Interviewer: What surface of the target does the binder cover?

Designer: The target is a STAS/SEC14 domain-containing protein from Cytophagales. Our helical, 85-residue minibinder lies across a strand near its N-terminus, the neighboring loops and one face of a helix. Every structure here, and every gain, loss or tie, is a computational estimate rather than a measurement.

Interviewer: The target sequence is: MEAPALADVIFANGAAALSTDGSAYLRLTWLSGPRRFEDFRTVLNVLLQACRRQGTGKVLVDQRHMSTLTPAEEHWIANDWLPRSVVQGNYRYAAILPPTDAEALACMKALNWPPVPEAPYFATFSDESSALSWLRRQIPVASHHLA

The binder starts as: SERRRKMRRLFYLINKNADDKERPLASDGSKIVYDFLEGDLKEQKKQLKKLKKFVKKNKGKLSKEMRGYYNEAIKLMKEEIKESQ

Predicted starting complex, target first:
Amino acid sequence: MEAPALADVIFANGAAALSTDGSAYLRLTWLSGPRRFEDFRTVLNVLLQACRRQGTGKVLVDQRHMSTLTPAEEHWIANDWLPRSVVQGNYRYAAILPPTDAEALACMKALNWPPVPEAPYFATFSDESSALSWLRRQIPVASHHLA
Amino acid sequence: SERRRKMRRLFYLINKNADDKERPLASDGSKIVYDFLEGDLKEQKKQLKKLKKFVKKNKGKLSKEMRGYYNEAIKLMKEEIKESQ
């Protein structure tokens, strides 16, 4: 399992671990191997709660060991989670470290999410340093979109 | 807040060290603890009872080491509730 920042773990289950290294961004680290659909949904809902509480809307999404999304996971993200993510979580910026597995990577590139109002901005990076630099430059989302 | 951080780290370790057969149980336990930490006093009492029943029901499926981690979580939950009253 990839080593998340253990000092500030927020939540972990069989699908992923969610942590923080302070107040700048959240780190979501996907675990390898099979996962239950319930655990997938739970950790992503916890992510939205953490984003809302933190207020910056910045997430580093580490998918490097992530297995391919299942059809149920893809459908749920598109039709339930993404539409709620901005409104409920203030989830605005995701810097993605994509899967190293070729099949998983190809599936992620082929995804075509339906349009949602104020959808999060996603960007993909080959290394963590570049991803974190991009996140640092983004304007924090705190209560501004509600004013 | 140090007690809450301990509870979160405990369940991170439980999930990290769970074998394939324990992994679904570890996820279920993590949800109980998360709901405890997010809940008010009424919810915290409910989740404490739920975790105690969970450990009792699954005693035969949990290693001695894992039961120890769950029992420590129960202890920390009791302390959190006591401090709130």
């Amino acid at each position: 399992m990839e080593a998340p920042a253990l000092a500030d773990v927020i939540f972990a289950n069989g699908a992923a671990a969610l942590s923080t290294d302070g107040s700048a961004y959240l780190r979501l680290t996907w675990l390898s191997g099979p996962r239950r659909f319930e655990d997938f949904r739970t950790v992503l809902n916890v992510l939205l709660q953490a984003c809302r509480r933190q207020g910056t809307g910045k997430v580093l999404v580490d998918q490097r060991h992530m297995s391919t999304l299942t059809p149920a996971e893809e459908h749920w993200i598109a039709n339930d989670w993404l539409p709620r993510s901005v409104v409920q979580g203030n989830y605005r910026y995701a810097a993605i470290l994509p899967p190293t597995d070729a099949e998983a990577l190809a599936c992620m590139k082929a995804l075509n999410w339906p349009p949602v109002p104020e959808a999060p901005y996603f960007a993909t990076f080959s290394d963590e340093s570049s991803a974190l630099s991009w996140l640092r430059r983004q304007i924090p989302v705190a209560s501004h979109h509600l004013a | 807040s140090e007690r809450r951080r301990k509870m979160r780290r405990l369940f991170y370790l439980i999930n990290k060290n769970a074998d394939d057969k324990e992994r679904p149980l570890a996820s279920d336990g993590s949800k109980i603890v998360y709901d405890f930490l997010e809940g008010d006093l009424k919810e915290q009492k409910k989740q404490l009872k739920k975790l105690k029943k969970f450990v009792k029901k699954n005693k035969g499926k949990l290693s001695k080491e894992m039961r120890g981690y769950y029992n420590e979580a129960i202890k920390l939950m009791k302390e959190e509730i006591k401090e709130s009253q």

What happens with R8I and Y12K together?

Designer: They are predicted to be very harmful, leaving no reliable binding pose. In the parent sequence, our best design at any given point, both positions lie on the first helix. Arg8 rests on target Val9 and Ile10, and Tyr12 on target Pro4, Val9 and Ala17. Lysine may cover that nonpolar patch poorly, but either change could be responsible.

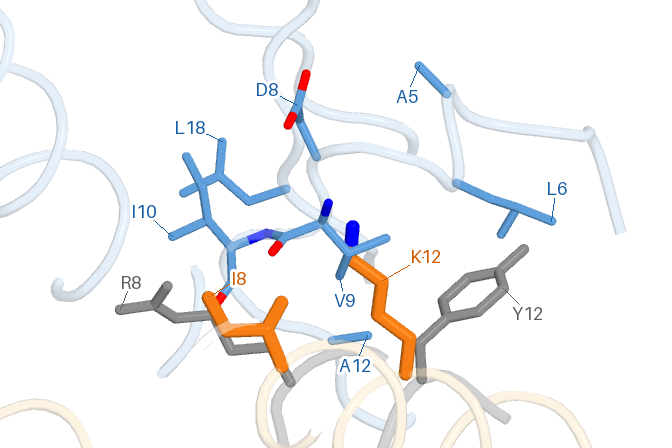
Y12K and R8I near target Val9, Ile10 and Ala12, with old side chains gray, new ones orange and target residues blue. Dashes in these pictures mark polar contacts in a single prediction; only those that persist from model to model count as bonds in the text.

Interviewer: What about S27H?

Designer: The predicted effect is strongly negative. Ser27, on the binder's second helix, hydrogen bonds to the target's Gly14 backbone and Asp39. With histidine the model cannot place the binder confidently, which suggests a ring is too bulky where a small hydroxyl fits.

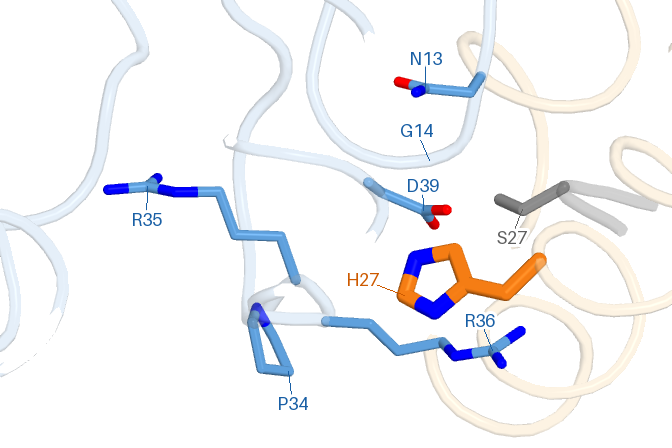
S27H beside target Gly14, Arg36 and Asp39.

Interviewer: And R8E with D28W?

Designer: That pair is computed to be highly unfavorable, and no dependable complex emerges. Tryptophan cannot keep the salt bridge from second-helix Asp28 to target Arg36, while glutamate offers target Val9 and Ile10 a shorter side chain than Arg8 does. Either loss might matter.

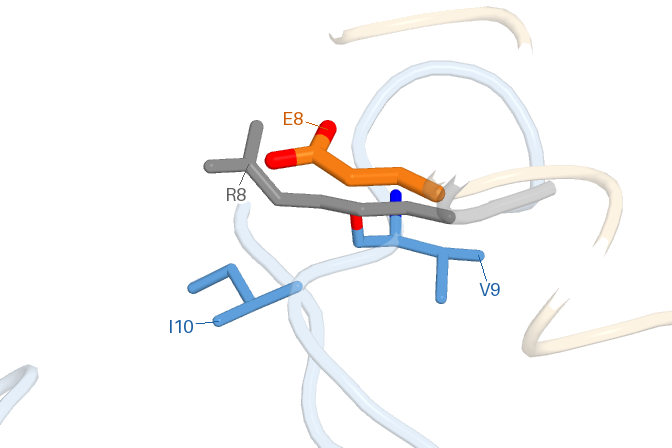
R8E with target Val9 and Ile10.

Interviewer: How do Y12H and K75S fare?

Designer: They are predicted to be very harmful, with the pose left uncertain. Binder Lys75, on the fourth helix, has no stable contact with the target. Suspicion therefore falls on position 12, where histidine is smaller and more polar than tyrosine, though this variant doesn't isolate it.

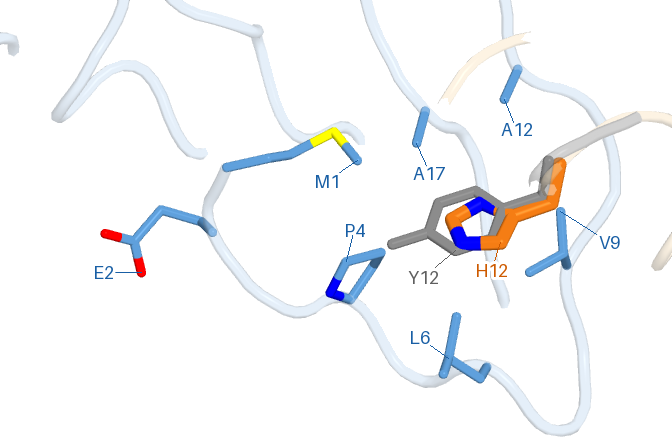
Y12H among target Pro4, Val9 and Ala17.

Interviewer: What comes of R23Q and K31E?

Designer: Together they are predicted to be harmless, without being helpful. On the second helix, Gln23 leans on target Gly14 just as Arg23 does. Glu31 keeps the contact Lys31 makes with target Thr42 and adds a hydrogen bond, but approaches the target's acidic Glu38 and Asp39. Bond and repulsion may cancel. The parent sequence stays.

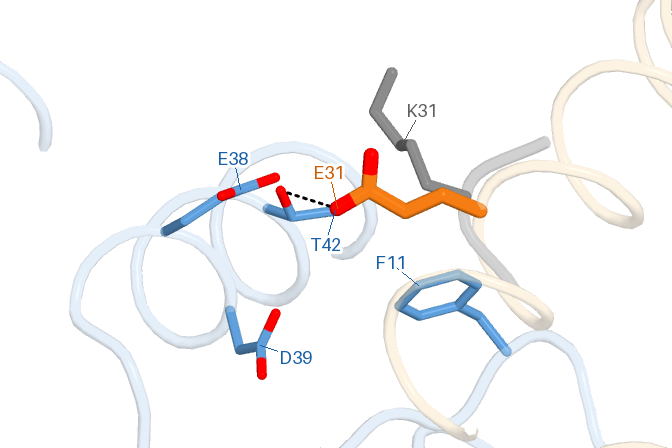
K31E near target Glu38, Asp39 and Thr42.

Interviewer: What does D28K do?

Designer: Its predicted effect is sharply negative. This single change replaces the binder's acid with a positive charge facing target Arg36, and no trustworthy pose remains. Trading a salt bridge for repulsion is the likely cause.

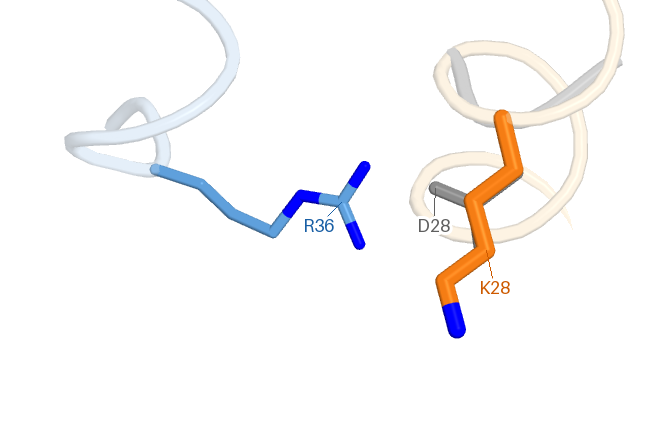
D28K opposite target Arg36.

Interviewer: Take R9E with K31S.

Designer: The combination is computed to be very unfavorable, and the binder has no convincing placement. Its Arg9, on the first helix, only grazes target Ala7, while Lys31 lies against target Thr42. Serine may lack the reach that lysine and glutamate share, but the charge reversal at position 9 could also contribute.

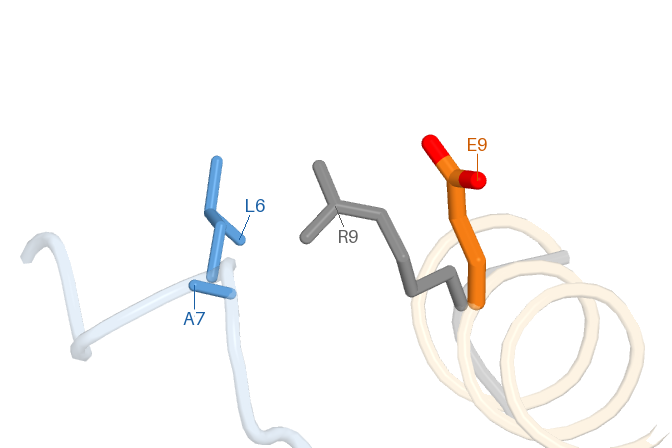
R9E near target Leu6 and Ala7.

Interviewer: How about Y12L and Y34F?

Designer: The predicted effect is heavily negative, again without a settled pose. Binder Tyr34, on the second helix, nestles against target Phe11 and Val46 and hydrogen bonds to Gln49. Phenylalanine keeps the ring but lacks the hydroxyl, and leucine at position 12 stays nonpolar but lacks the ring. At least one of these mild-looking changes seems poorly tolerated.

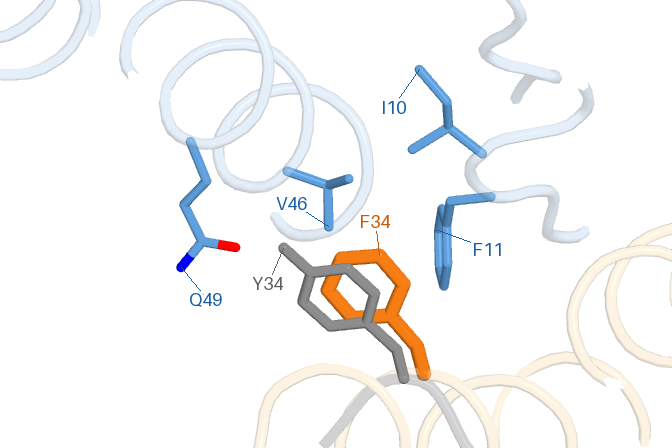
Y34F with target Phe11, Val46 and Gln49.

Interviewer: And Y12E paired with P24D?

Designer: This variant is predicted to be very harmful, yielding no credible complex. Binder Pro24 sits on the second helix against target Arg36. An acid might seem suited to that neighbor, but it arrives with a glutamate facing the nonpolar patch around target Pro4 and Val9. Their effects cannot be separated.

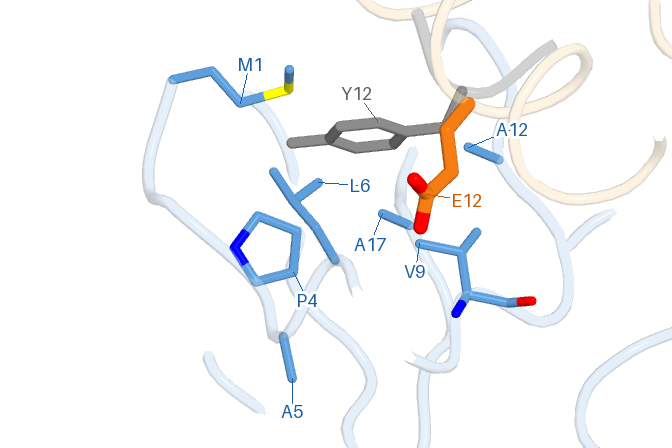
Y12E near target Pro4, Val9 and Ala17.

Interviewer: What is the result for K16M with P24A?

Designer: They are predicted to be helpful, and both enter the parent sequence. On the first helix, Lys16 touches target Met1, whereas Met16 settles against target Leu31, a natural partner for an uncharged, greasy side chain. Ala24 keeps the contact with target Arg36 and may suit a helix better than proline. Either could supply the gain.

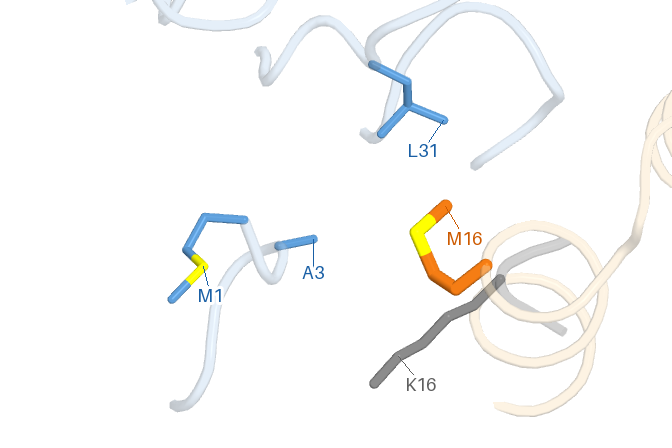
K16M with target Met1, Ala3 and Leu31.

Interviewer: What about R9V and E38D?

Designer: The pair is computed to be unfavorable. Binder position 9 merely shifts its glancing contact from target Ala7 to Leu6. On the second helix, however, Glu38 forms a salt bridge with target Arg53 that Asp38 loses, probably by being one carbon shorter. Binder Arg8, Tyr12 and Asn15 also lose contacts with target Val9, Ala3 and Gly14, respectively.

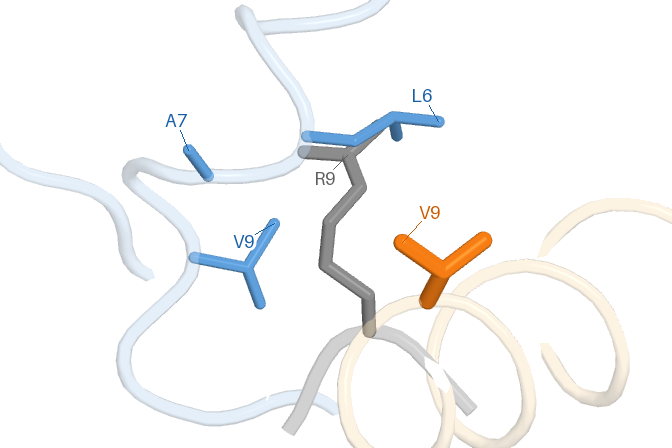
R9V beside target Leu6, Ala7 and Val9.

Interviewer: How do R5T and N15G turn out?

Designer: Their predicted effect is strongly negative, and the pose becomes unreliable. Both are on the first helix. Threonine gives up the salt bridge from Arg5 to target Asp8. Glycine removes the Asn15 side chain, which touches target Asn13 and hydrogen bonds to the backbone of Ala12 and Gly14. It may also loosen the helix.

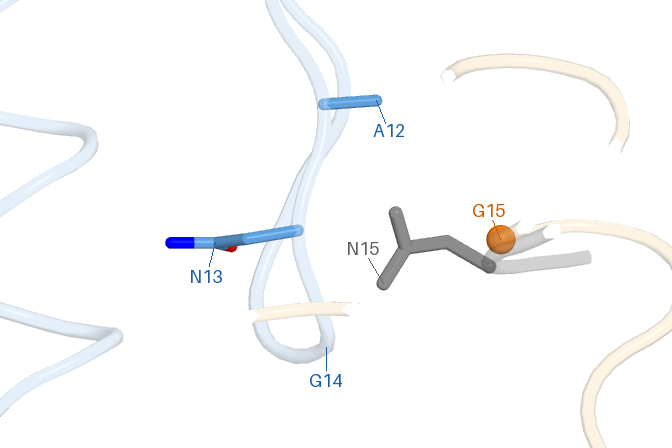
N15G next to target Ala12, Asn13 and Gly14.

Interviewer: And N15I with D20L?

Designer: These are computed to be highly favorable, so the parent sequence takes both. Ile15 gives up asparagine's hydrogen bonds and packs against target Ala12 and Asn13, suggesting that nonpolar bulk can serve here. On the second helix, Asp20 has no lasting target contact, and Leu20 just brushes target Pro34. Binder Tyr12 loses its contact with target Ala3. Ile15 looks the likelier contributor, but neither change is tested alone.

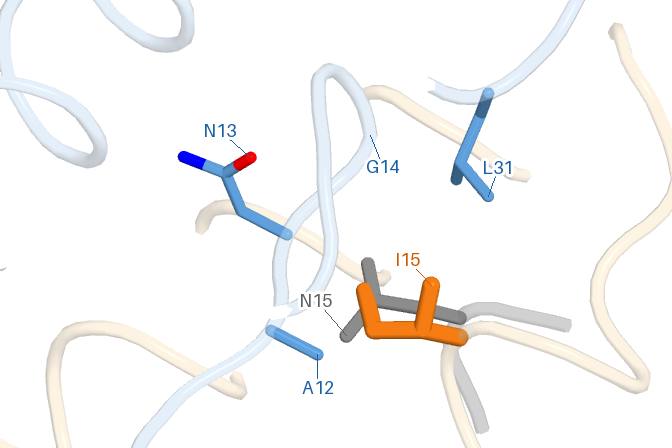
N15I with target Ala12, Asn13, Gly14 and Leu31.

Interviewer: What happens with R5K and D28F?

Designer: They are predicted to be very harmful. Binder Arg5 now rests on target Ala7, and Lys5 makes a salt bridge with target Asp8 instead. Phe28 escapes the like charge of target Glu38 but holds no steady contact, forfeiting the bridge to target Arg36. Binder Ala24 also loses its packing and backbone hydrogen bond with that arginine. As with the other replacements of Asp28, losing Arg36 plausibly explains the drop.

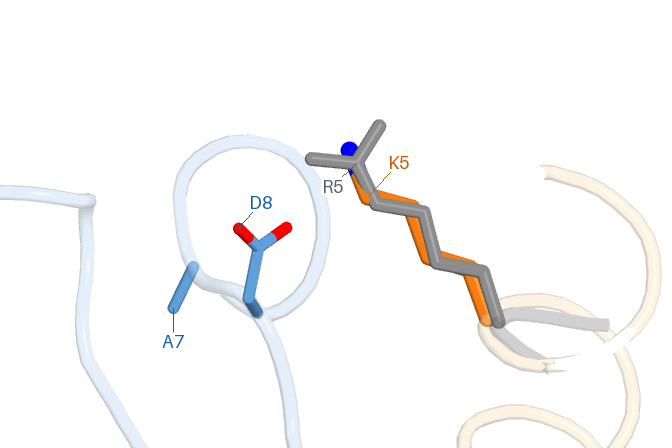
R5K near target Ala7 and Asp8.

Interviewer: What does L62F do?

Designer: It is predicted to be harmless, scarcely altering the result. Position 62 is in a binder loop, and neither leucine nor phenylalanine engages the target consistently. The parent sequence keeps leucine.

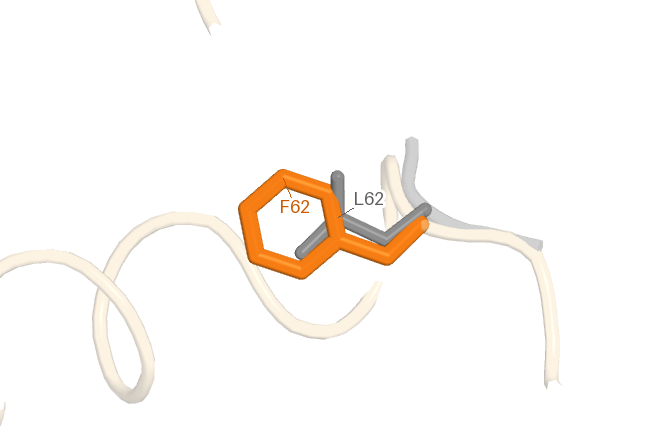
L62F, with no target residue close enough to draw.

Interviewer: How about R5K with S30R?

Designer: The predicted effect is severely negative, with no clear pose. Binder Ser30, on the second helix, hydrogen bonds to the backbone of target Ala12, and arginine may be too large for that space. Yet both variants carrying R5K fare badly, so exchanging Arg5 for lysine could share the blame.

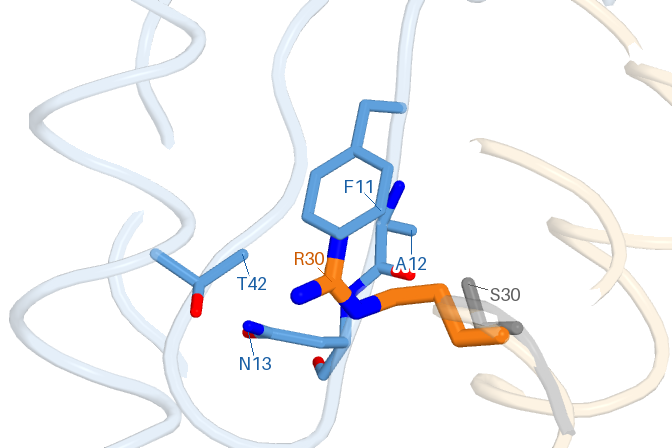
S30R among target Phe11, Ala12, Asn13 and Thr42.

Interviewer: And S30V?

Designer: That change is computed to be favorable and is carried forward. Val30 trades serine's hydrogen bond for packing against target Asn13. The binder's own Phe11 also gains contacts with target Ile10, Phe11 and Ala12. A compact nonpolar side chain seems to help the binder settle onto the strand.

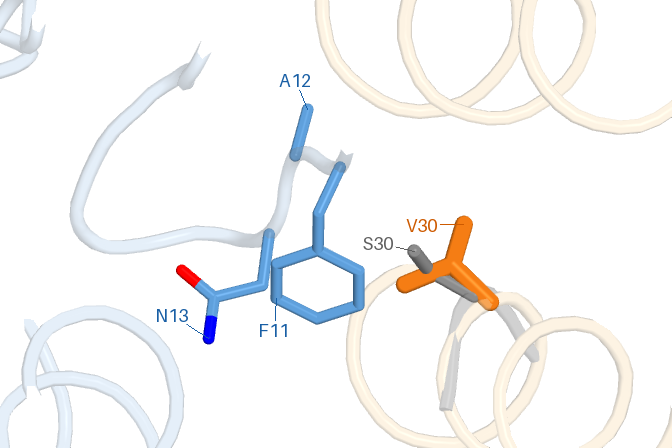
S30V beside target Phe11, Ala12 and Asn13.

Interviewer: Which design is best overall?

Designer: The one combining N15I, K16M, D20L, P24A and S30V. It is predicted to be far better than the start, with a confidently modelled interface.

Its sequence is: SERRRKMRRLFYLIIMNADLKERALASDGVKIVYDFLEGDLKEQKKQLKKLKKFVKKNKGKLSKEMRGYYNEAIKLMKEEIKESQ

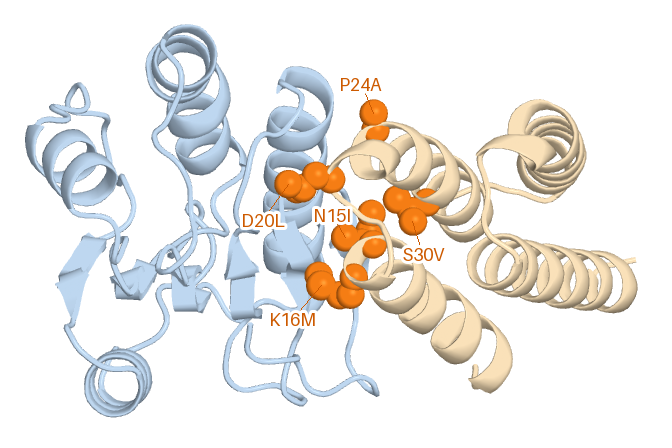
The final complex, with the target pale blue, the binder pale orange and side chains that differ from the start as orange spheres.

Interviewer: So what does this target want from a binder?

Designer: The predictions favor nonpolar packing along the strand and nearby loops, flanked by specific polar contacts. Binder Arg8, Phe11 and Tyr12 cover the area around target Val9. Ile15 and a compact Val30 meet target Asn13, and Met16 reaches target Met1 and Leu31.

On the second helix, they favor a small Ser27 bonding to target Gly14 and Asp39, with Ala24 and an acidic Asp28 at target Arg36. Binder position 31 appears to need enough length to reach target Thr42. Tyr34 supplies a ring for target Phe11 and Val46 and a hydroxyl for Gln49, while Glu38 has the reach for target Arg53.

The clearest things to avoid are histidine at binder position 27 and a positive charge at 28. Evidence from paired changes is less certain, but it argues against aromatics at 28, glycine at 15, arginine at 30, shortening Glu38, and replacing Arg5, Arg8 or either interface tyrosine.